# Substitutions in a nanobody directed at a bacterial DUF2267 protein

The target is a bacterial DUF2267 domain-containing protein.

Target sequence: MSATGLAVFDKTLQETNAWLKIVTHELEIEDRESAYTALKAALHALRDRIGPENCTHLGAQLPLLVRGAYYEGWHMAGTPTKERHLEGFVEHVRRQLPKGSTIDPERAARATFIALRQRLDPGEFNKLVKILPPELRQLWPTIPTSE

Starting nanobody, numbered sequentially along the chain: QVQLQESGGGLVQPGGSLRLSCAASGFTFSRHAMYWVRQAPEKGLEWVSTISSYGVLTYYKDSVKGRFTVSRDNAKNTLYLQMNSLKPEDAAQYYCAKLKGGYLVEEIIDSRLDYRGQGTQVTVSS

Predicted structure:
Amino acid sequence: MSATGLAVFDKTLQETNAWLKIVTHELEIEDRESAYTALKAALHALRDRIGPENCTHLGAQLPLLVRGAYYEGWHMAGTPTKERHLEGFVEHVRRQLPKGSTIDPERAARATFIALRQRLDPGEFNKLVKILPPELRQLWPTIPTSE
Amino acid sequence: QVQLQESGGGLVQPGGSLRLSCAASGFTFSRHAMYWVRQAPEKGLEWVSTISSYGVLTYYKDSVKGRFTVSRDNAKNTLYLQMNSLKPEDAAQYYCAKLKGGYLVEEIIDSRLDYRGQGTQVTVSS
Repeated sequence: MSATGLAVFDKTLQETNAWLKIVTHELEIEDRESAYTALKAALHALRDRIGPENCTHLGAQLPLLVRGAYYEGWHMAGTPTKERHLEGFVEHVRRQLPKGSTIDPERAARATFIALRQRLDPGEFNKLVKILPPELRQLWPTIPTSE
Repeated sequence: QVQLQESGGGLVQPGGSLRLSCAASGFTFSRHAMYWVRQAPEKGLEWVSTISSYGVLTYYKDSVKGRFTVSRDNAKNTLYLQMNSLKPEDAAQYYCAKLKGGYLVEEIIDSRLDYRGQGTQVTVSS
């Protein structure tokens, strides 16, 4: 079944919609455009915080369309950013949202990180969490045991 | 059933202090931005303060900045408003309110806010 006539486009649309479903669920919103905006803003803040090498490792695990959104507007020369505390990181997410957005940037971050837990390989997710300062890990969901 | 119960109001002299509390139940408190609004007799509701879901971001009406501090304790499902340097114009019935889970708006005073408590009266004697 092809909505676009090109399988790679159909696949990345399906994968991106799966990520947006997680974000809409976790934000308790119905608007998929708001979910996309939240996902992109949180990924941008994370991209900027983890530094260029870790950024490219994370990017390799994202669906094609999500990866495109993740890299949009990236100014690598100013990375990694240096937030160690929740307020600074959440403010970074807020700045990545459009002016006038009503999306809660704390909720955007948490919803996006739940999507990462569900969609990334567990080992890669664990490595990503461990890059962050301890206080920032509070935004991340608990890591399920492998039992 | 969503329940919000305000307390801590009372009579104070100008320059005095009060700490308001809002006990929340019937919803996942930590998923909602919370608001303080107030209403003086024969006046409409007025926005006072906003706090994000986990308390990282706070916002205040200009006239209360520096005097009021909003906070929350998500483990106790409780919202607070510390009011210092109270003025006669602060006298009002104070209500707490919640916004839908995934949203945060600095100032809002419309039907999107869900407030259900009876409020708590703050009176500032001249």

All structures and all gains or losses in binding are computational predictions, untested by experiment.

## Candidate 1: Tyr54 to Trp, Leu57 to Tyr, Tyr59 to Arg

The predicted effect of these CDR2 substitutions is negative. In the starting nanobody, Tyr54 lies against target Glu106 and Arg110, Leu57 meets target Val90, and Tyr59 grazes target Arg94. The candidate has no reliable bound model, so the loss cannot be traced to a contact. The starting design remains the incumbent.

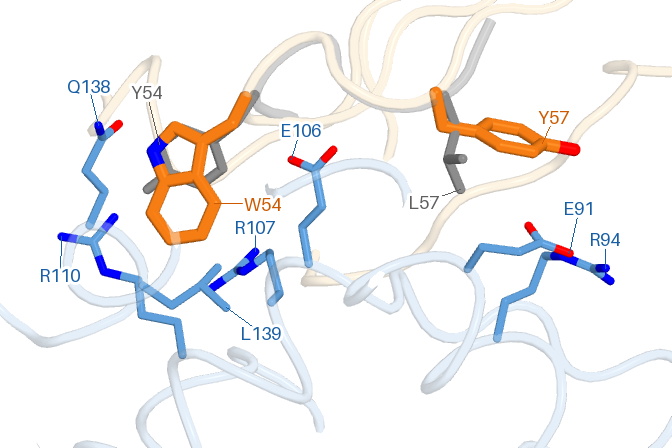
Tyr54 to Trp and Leu57 to Tyr near target Glu91, Arg94, Glu106 and Arg110, with old side chains gray, new ones orange and target residues blue. Here and below, any dashes link polar atoms that lie close in one sampled model; only those that persist from model to model count as bonds in the text.

## Candidate 2: Ser52 to Asn, Gly102 to Ala, Val105 to Phe

This candidate is predicted to bind more tightly and becomes the incumbent. In CDR2, Asn52 keeps serine's hydrogen bond to target Glu106, and its longer amide side chain adds one to target Asp104. In CDR3, Ala102 preserves the backbone hydrogen bonds with target Leu27 and Asp104 while setting a methyl group against target Leu27 and Arg107. Binder Phe105 touches target Thr102 as valine does, and binder Val56 loses contact with target Glu106. The additions at 52 and 102 plausibly explain the gain, although neither is tested alone.

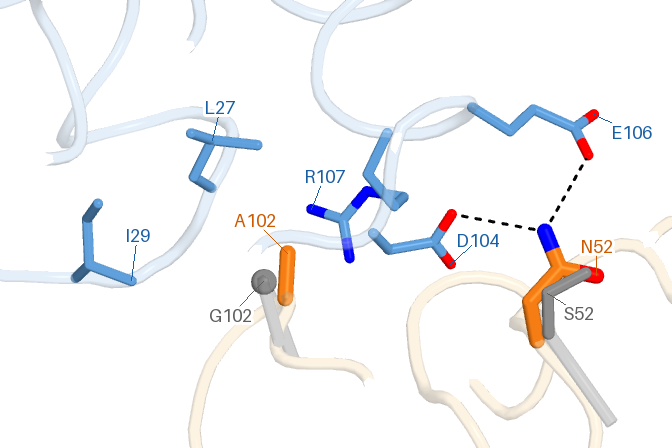
Gly102 to Ala and Ser52 to Asn beside target Leu27, Asp104, Glu106 and Arg107.

## Candidate 3: Arg31 to His, Ala102 to Leu, Leu104 to Phe

Much weaker binding is predicted. In the incumbent, Arg31 of CDR1 forms salt bridges with target Glu26 and Glu28, while Leu104 of CDR3 pairs its backbone with that of target Thr102. A mostly neutral histidine would weaken the charge pairing, and bulkier CDR3 residues might push the backbones apart, but no dependable structure is available to confirm either idea.

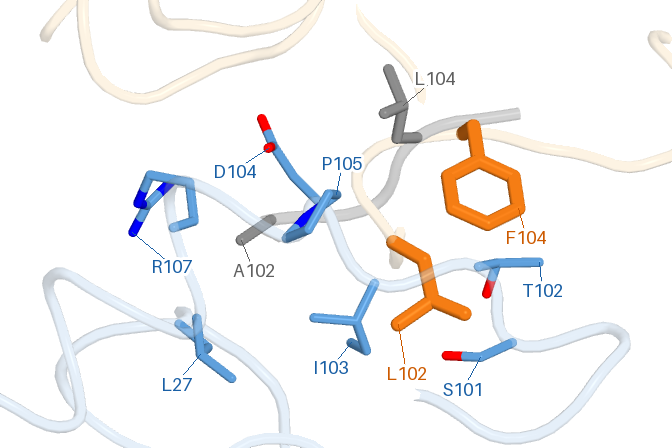
Ala102 to Leu and Leu104 to Phe, overlaid on the incumbent's pose near target Leu27, Thr102 and Asp104.

## Candidate 4: Tyr54 to Gly, Phe105 to Asn, Ile109 to Thr

The predicted effect is strongly positive, and all three substitutions are carried forward. Binder position 54 gives up its ring contacts with target Glu106 and Arg110 and makes a backbone hydrogen bond to that glutamate. In CDR3, Asn105 still rests on target Thr102, and position 109 has no persistent target contact before or after. Glycine may let CDR2 settle more easily against the target helix, though these modest contact changes do not fully explain so large a gain.

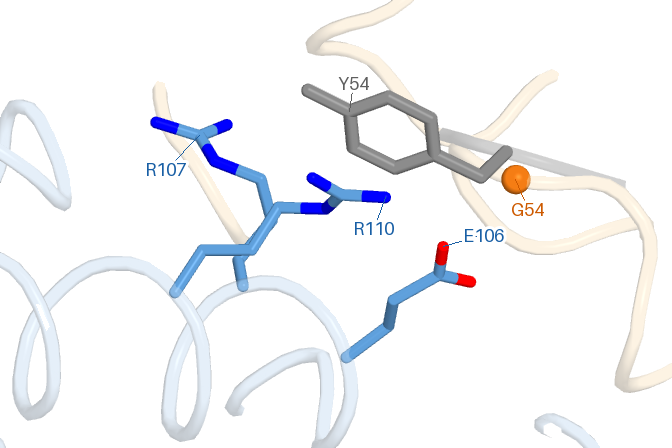
Tyr54 to Gly beside target Glu106, Arg107 and Arg110.

## Candidate 5: Ser53 to Asn, Gly55 to Asn, Ala102 to Tyr

Relative to the new incumbent, this variant is predicted to bind far more weakly. In CDR2, Ser53 hydrogen-bonds to target Asp104 and lies against target Arg107, while Gly55 just brushes target Glu106. All three substitutions enlarge small residues at the interface, which suggests crowding, although the candidate's placement is uncertain.

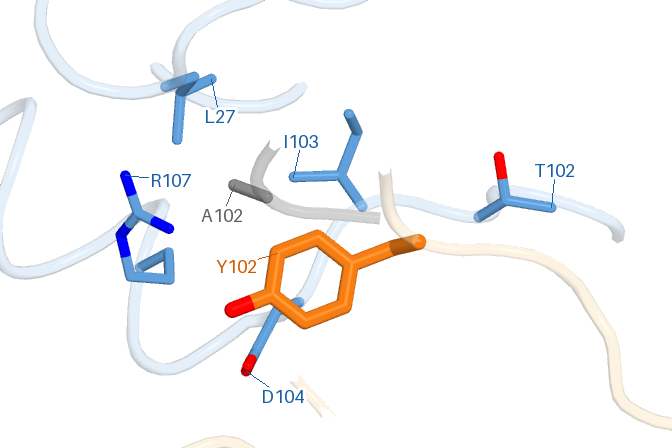
Ala102 to Tyr, overlaid on the incumbent's pose near target Leu27, Asp104 and Arg107.

## Candidate 6: Ala102 to Ile, Leu104 to His, Asn105 to Ser

These CDR3 changes have a large negative predicted effect and yield no trustworthy complex. The incumbent's segment is held by backbone hydrogen bonds with target Leu27, Thr102 and Asp104. Isoleucine branches close to the main chain and could obstruct that pairing, but the other two substitutions may contribute.

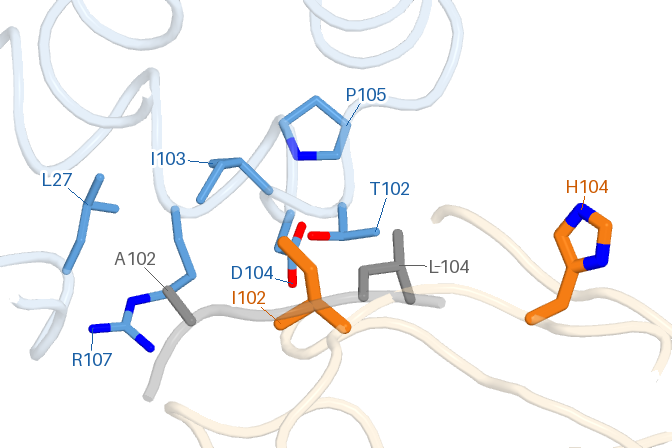
Ala102 to Ile and Leu104 to His, overlaid on the incumbent's pose near target Leu27, Thr102 and Asp104.

## Candidate 7: Ser53 to Ile, Gly101 to Val, Ala102 to Arg

The candidate is predicted to bind much more weakly. Binder Arg102 gains a salt bridge with target Glu28, but loses alanine's backbone bonds with target Leu27 and Asp104 and sits near the like charge of target Arg107. Binder Ile53 lacks the hydroxyl that bonds to target Asp104, and binder Val101 loses glycine's faint contacts. Elsewhere, binder Arg31 lets go of target Arg107, and binder Tyr103 of target Ile29. The new ion pair and some added packing apparently cannot repay these losses.

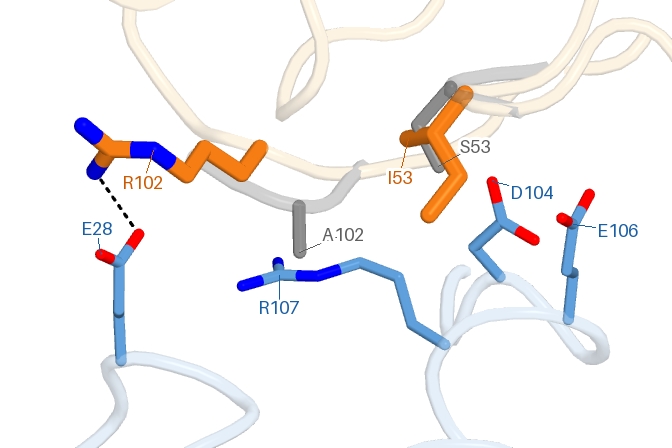
Ala102 to Arg and Ser53 to Ile near target Glu28, Asp104 and Arg107, with the incumbent overlaid on the candidate's pose.

## Candidate 8: Gly54 to Tyr, Leu99 to Ala

For this pair the predicted effect is strongly negative, with no well-defined binding mode. Binder Gly54 makes a backbone hydrogen bond to target Glu106, whereas Leu99 in CDR3 has no lasting target contact. The result agrees with a preference for glycine at 54. However, earlier designs accommodate tyrosine there, so Leu99 may also matter, perhaps by supporting its loop.

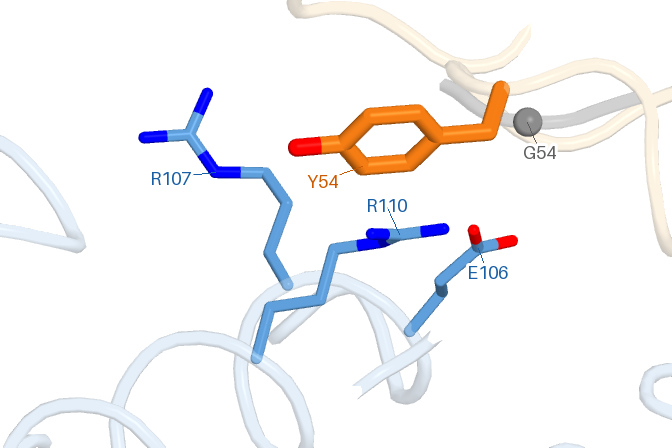
Gly54 to Tyr beside target Glu106, Arg107 and Arg110.

## Candidate 9: Arg31 to Lys, Asn52 to His, Tyr103 to Asp

Predicted binding is far weaker, and the complex is unresolved. Lysine keeps the charge of binder Arg31 but offers fewer hydrogen-bond donors, and histidine may not reproduce the bonds from binder Asn52 to target Asp104 and Glu106. In CDR3, Tyr103 covers target Ile29, Thr102 and Ile103, a largely nonpolar patch that probably suits aspartate poorly.

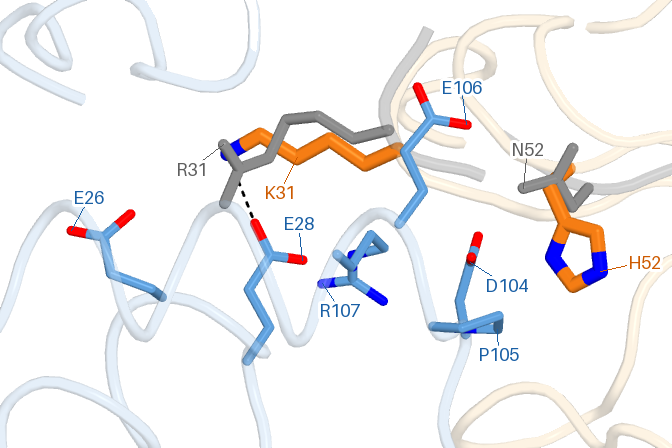
Arg31 to Lys and Asn52 to His beside target Glu26, Glu28, Asp104 and Glu106.

## Candidate 10: Gly54 to His, Val56 to Ile, Leu104 to Asn

A large negative effect is predicted. In the incumbent, Val56 nestles against target Leu86, Glu87 and Val90, and Leu104 leans on target Asp104. Added bulk at binder position 54 or lost packing at 104 could be responsible, but without a credible bound model the three changes cannot be disentangled.

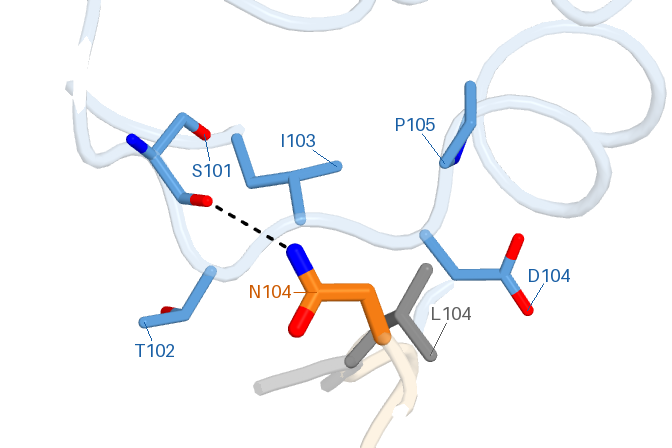
Leu104 to Asn beside target Thr102, Asp104 and Pro105.

## Candidate 11: Ser53 to Asn, Tyr59 to Met

This CDR2 variant is predicted to bind much more weakly and cannot be placed with confidence. Binder Tyr59 only skims target Arg94, whereas binder Ser53 is closely engaged with target Asp104 and Arg107. Replacing the serine is thus the likelier cause, in keeping with candidates 5 and 7.

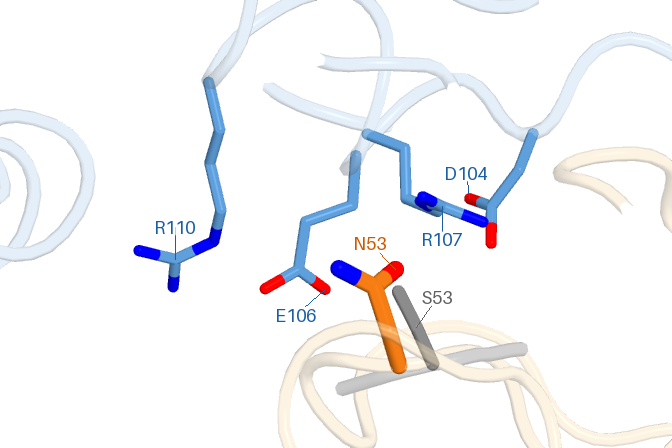
Ser53 to Asn beside target Asp104, Glu106 and Arg107.

## Candidate 12: Leu57 to Val, Leu104 to Tyr

The predicted effect is sharply negative. Binder Leu57 reaches target Val90 and Pro105, which the shorter valine may fail to span. A tyrosine ring at binder position 104 could disturb the backbone pairing with target Thr102. Both explanations are tentative because the candidate's bound geometry is uncertain.

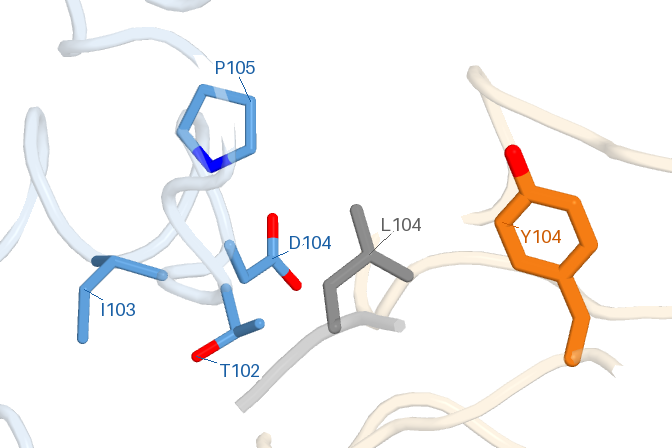
Leu104 to Tyr, overlaid on the incumbent's pose near target Thr102, Asp104 and Pro105.

## Candidate 13: Val56 to Ile, Leu57 to Tyr

Together these CDR2 substitutions have a positive predicted effect, and the candidate becomes the incumbent. Binder Ile56 retains the contacts with target Leu86, Glu87 and Val90. Binder Tyr57 keeps those with target Val90 and Pro105, extends to target Arg94 and hydrogen-bonds to target Glu91. A ring tipped with a hydroxyl seems well matched to this nonpolar patch with a charged rim. Tyr57 and Ile56 also occur in candidates 1 and 10, respectively, so those losses probably stem from the accompanying changes.

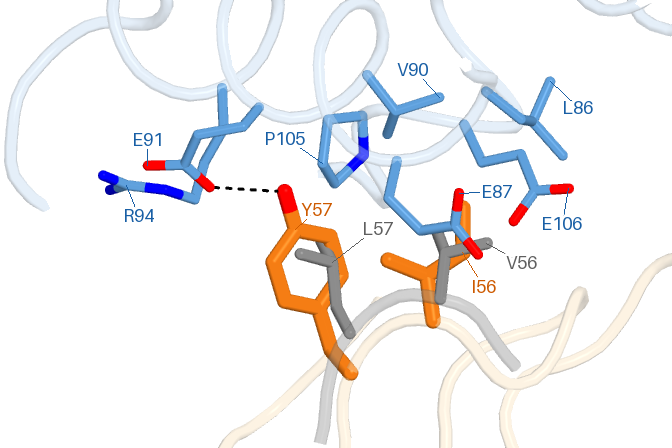
Val56 to Ile and Leu57 to Tyr beside target Leu86, Val90, Glu91 and Arg94.

## Candidate 14: Arg31 to Tyr, Asn52 to Arg, Ala102 to Arg

This combination is predicted to bind far more weakly, with no reliable arrangement on the target. Tyrosine cannot maintain the salt bridge from binder Arg31 to target Glu26. Although acidic target residues lie nearby, arginines are probably too long to replace the close contacts of binder Asn52 and Ala102 around target Asp104.

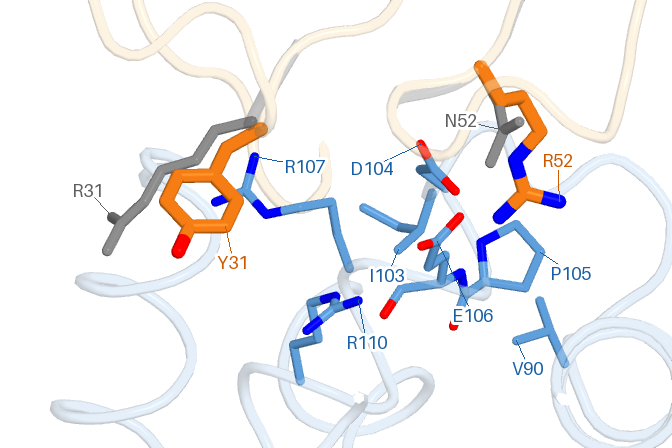
Arg31 to Tyr and Asn52 to Arg, overlaid on the incumbent's pose near target Asp104, Glu106 and Arg107.

## Candidate 15: Tyr57 to Phe, Ala102 to Tyr, Asn105 to Thr

Here the predicted effect is strongly negative. Phenylalanine lacks the hydroxyl that binder Tyr57 offers to target Glu91, and tyrosine at binder position 102 may crowd target Leu27 and Arg107. Position 105 of the binder accepts several residues beside target Thr102, making it a less likely cause. No secure model is available to test this reading.

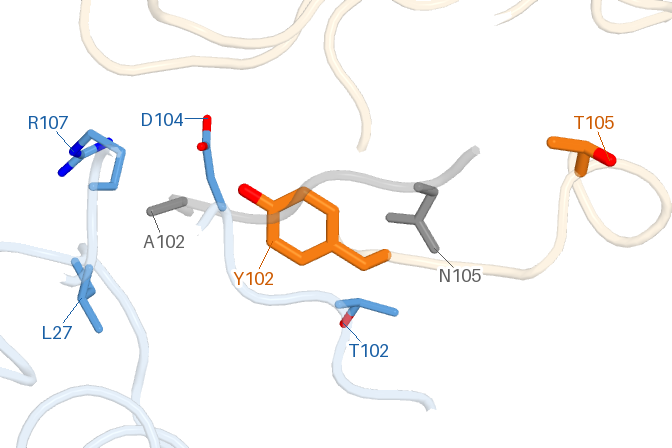
Ala102 to Tyr and Asn105 to Thr, overlaid on the incumbent's pose near target Leu27, Thr102 and Arg107.

## Candidate 16: Gly54 to Tyr, Ala102 to Trp

With two added aromatic residues, the nanobody is predicted to bind much more weakly. In the incumbent, both positions approach closely enough for backbone hydrogen bonds, 54 to target Glu106 and 102 to target Leu27 and Asp104. Large rings plausibly hinder that approach, though the candidate's own contacts are undetermined.

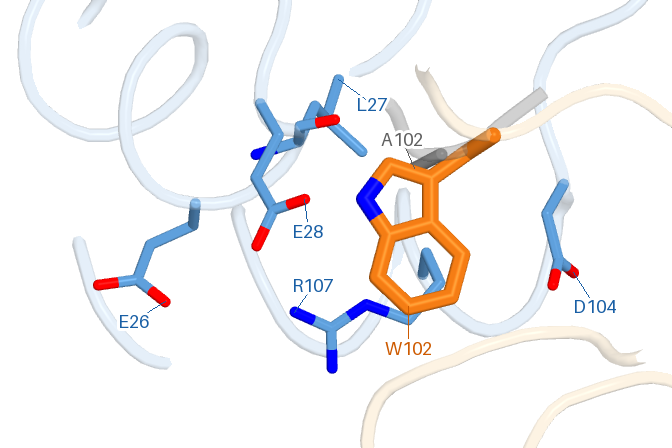
Ala102 to Trp beside target Leu27, Glu28, Asp104 and Arg107.

## Candidate 17: Asn52 to Ser, Ile56 to Ala, Tyr57 to Leu

Shortening these CDR2 side chains has a large negative predicted effect. Binder Ser52 loses target Asp104, Ala56 loses target Glu87, and Leu57 loses target Glu91 and Arg94. A new backbone hydrogen bond from binder Ala56 to target Glu106 and a salt bridge from binder Arg31 to target Glu28 do not appear to compensate. As a group, these positions seem to need their reach.

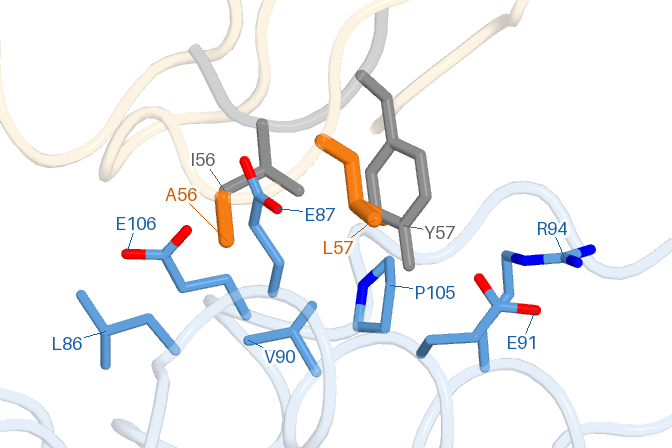
Tyr57 to Leu and Ile56 to Ala beside target Glu87, Val90, Glu91 and Arg94.

## The final design and what the predictions favor

Candidate 13 ranks highest and is predicted to bind far more tightly than the starting nanobody. It carries Ser52 to Asn, Tyr54 to Gly, Val56 to Ile, Leu57 to Tyr, Gly102 to Ala, Val105 to Asn and Ile109 to Thr.

Final sequence: QVQLQESGGGLVQPGGSLRLSCAASGFTFSRHAMYWVRQAPEKGLEWVSTINSGGIYTYYKDSVKGRFTVSRDNAKNTLYLQMNSLKPEDAAQYYCAKLKGAYLNEEITDSRLDYRGQGTQVTVSS

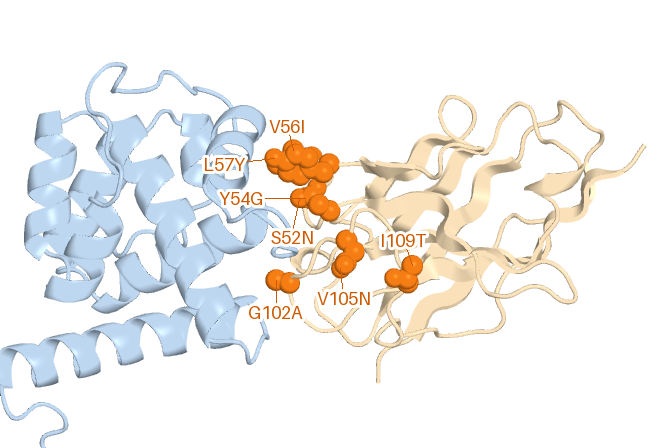
The whole final complex, with the target pale blue, the binder pale orange and side chains that differ from the start as orange spheres.

The predictions favor a binder that fits closely around target Asp104, Glu106 and Arg107. In CDR2, this means compact hydrogen-bonding residues, Asn52 and Ser53, followed by Gly54. Larger side chains are favored at binder positions 56 and 57, where isoleucine and tyrosine cover the helix around target Val90 and the tyrosine reaches target Glu91.

In CDR3, a small Ala102 and an aliphatic Leu104 suit backbone pairing with the target, while Tyr103 covers the nonpolar patch at target Ile29 and Ile103. Binder position 105 appears more permissive. In CDR1, Arg31 and His32 supply charged and polar partners for target Glu26 and Glu28.

The predictions disfavor bulk at binder positions 53, 54 and 102, replacement of binder Arg31, Tyr103 or Leu104, and salt bridges gained at the expense of backbone hydrogen bonds. Because every candidate combines substitutions, these preferences for individual positions remain inferences.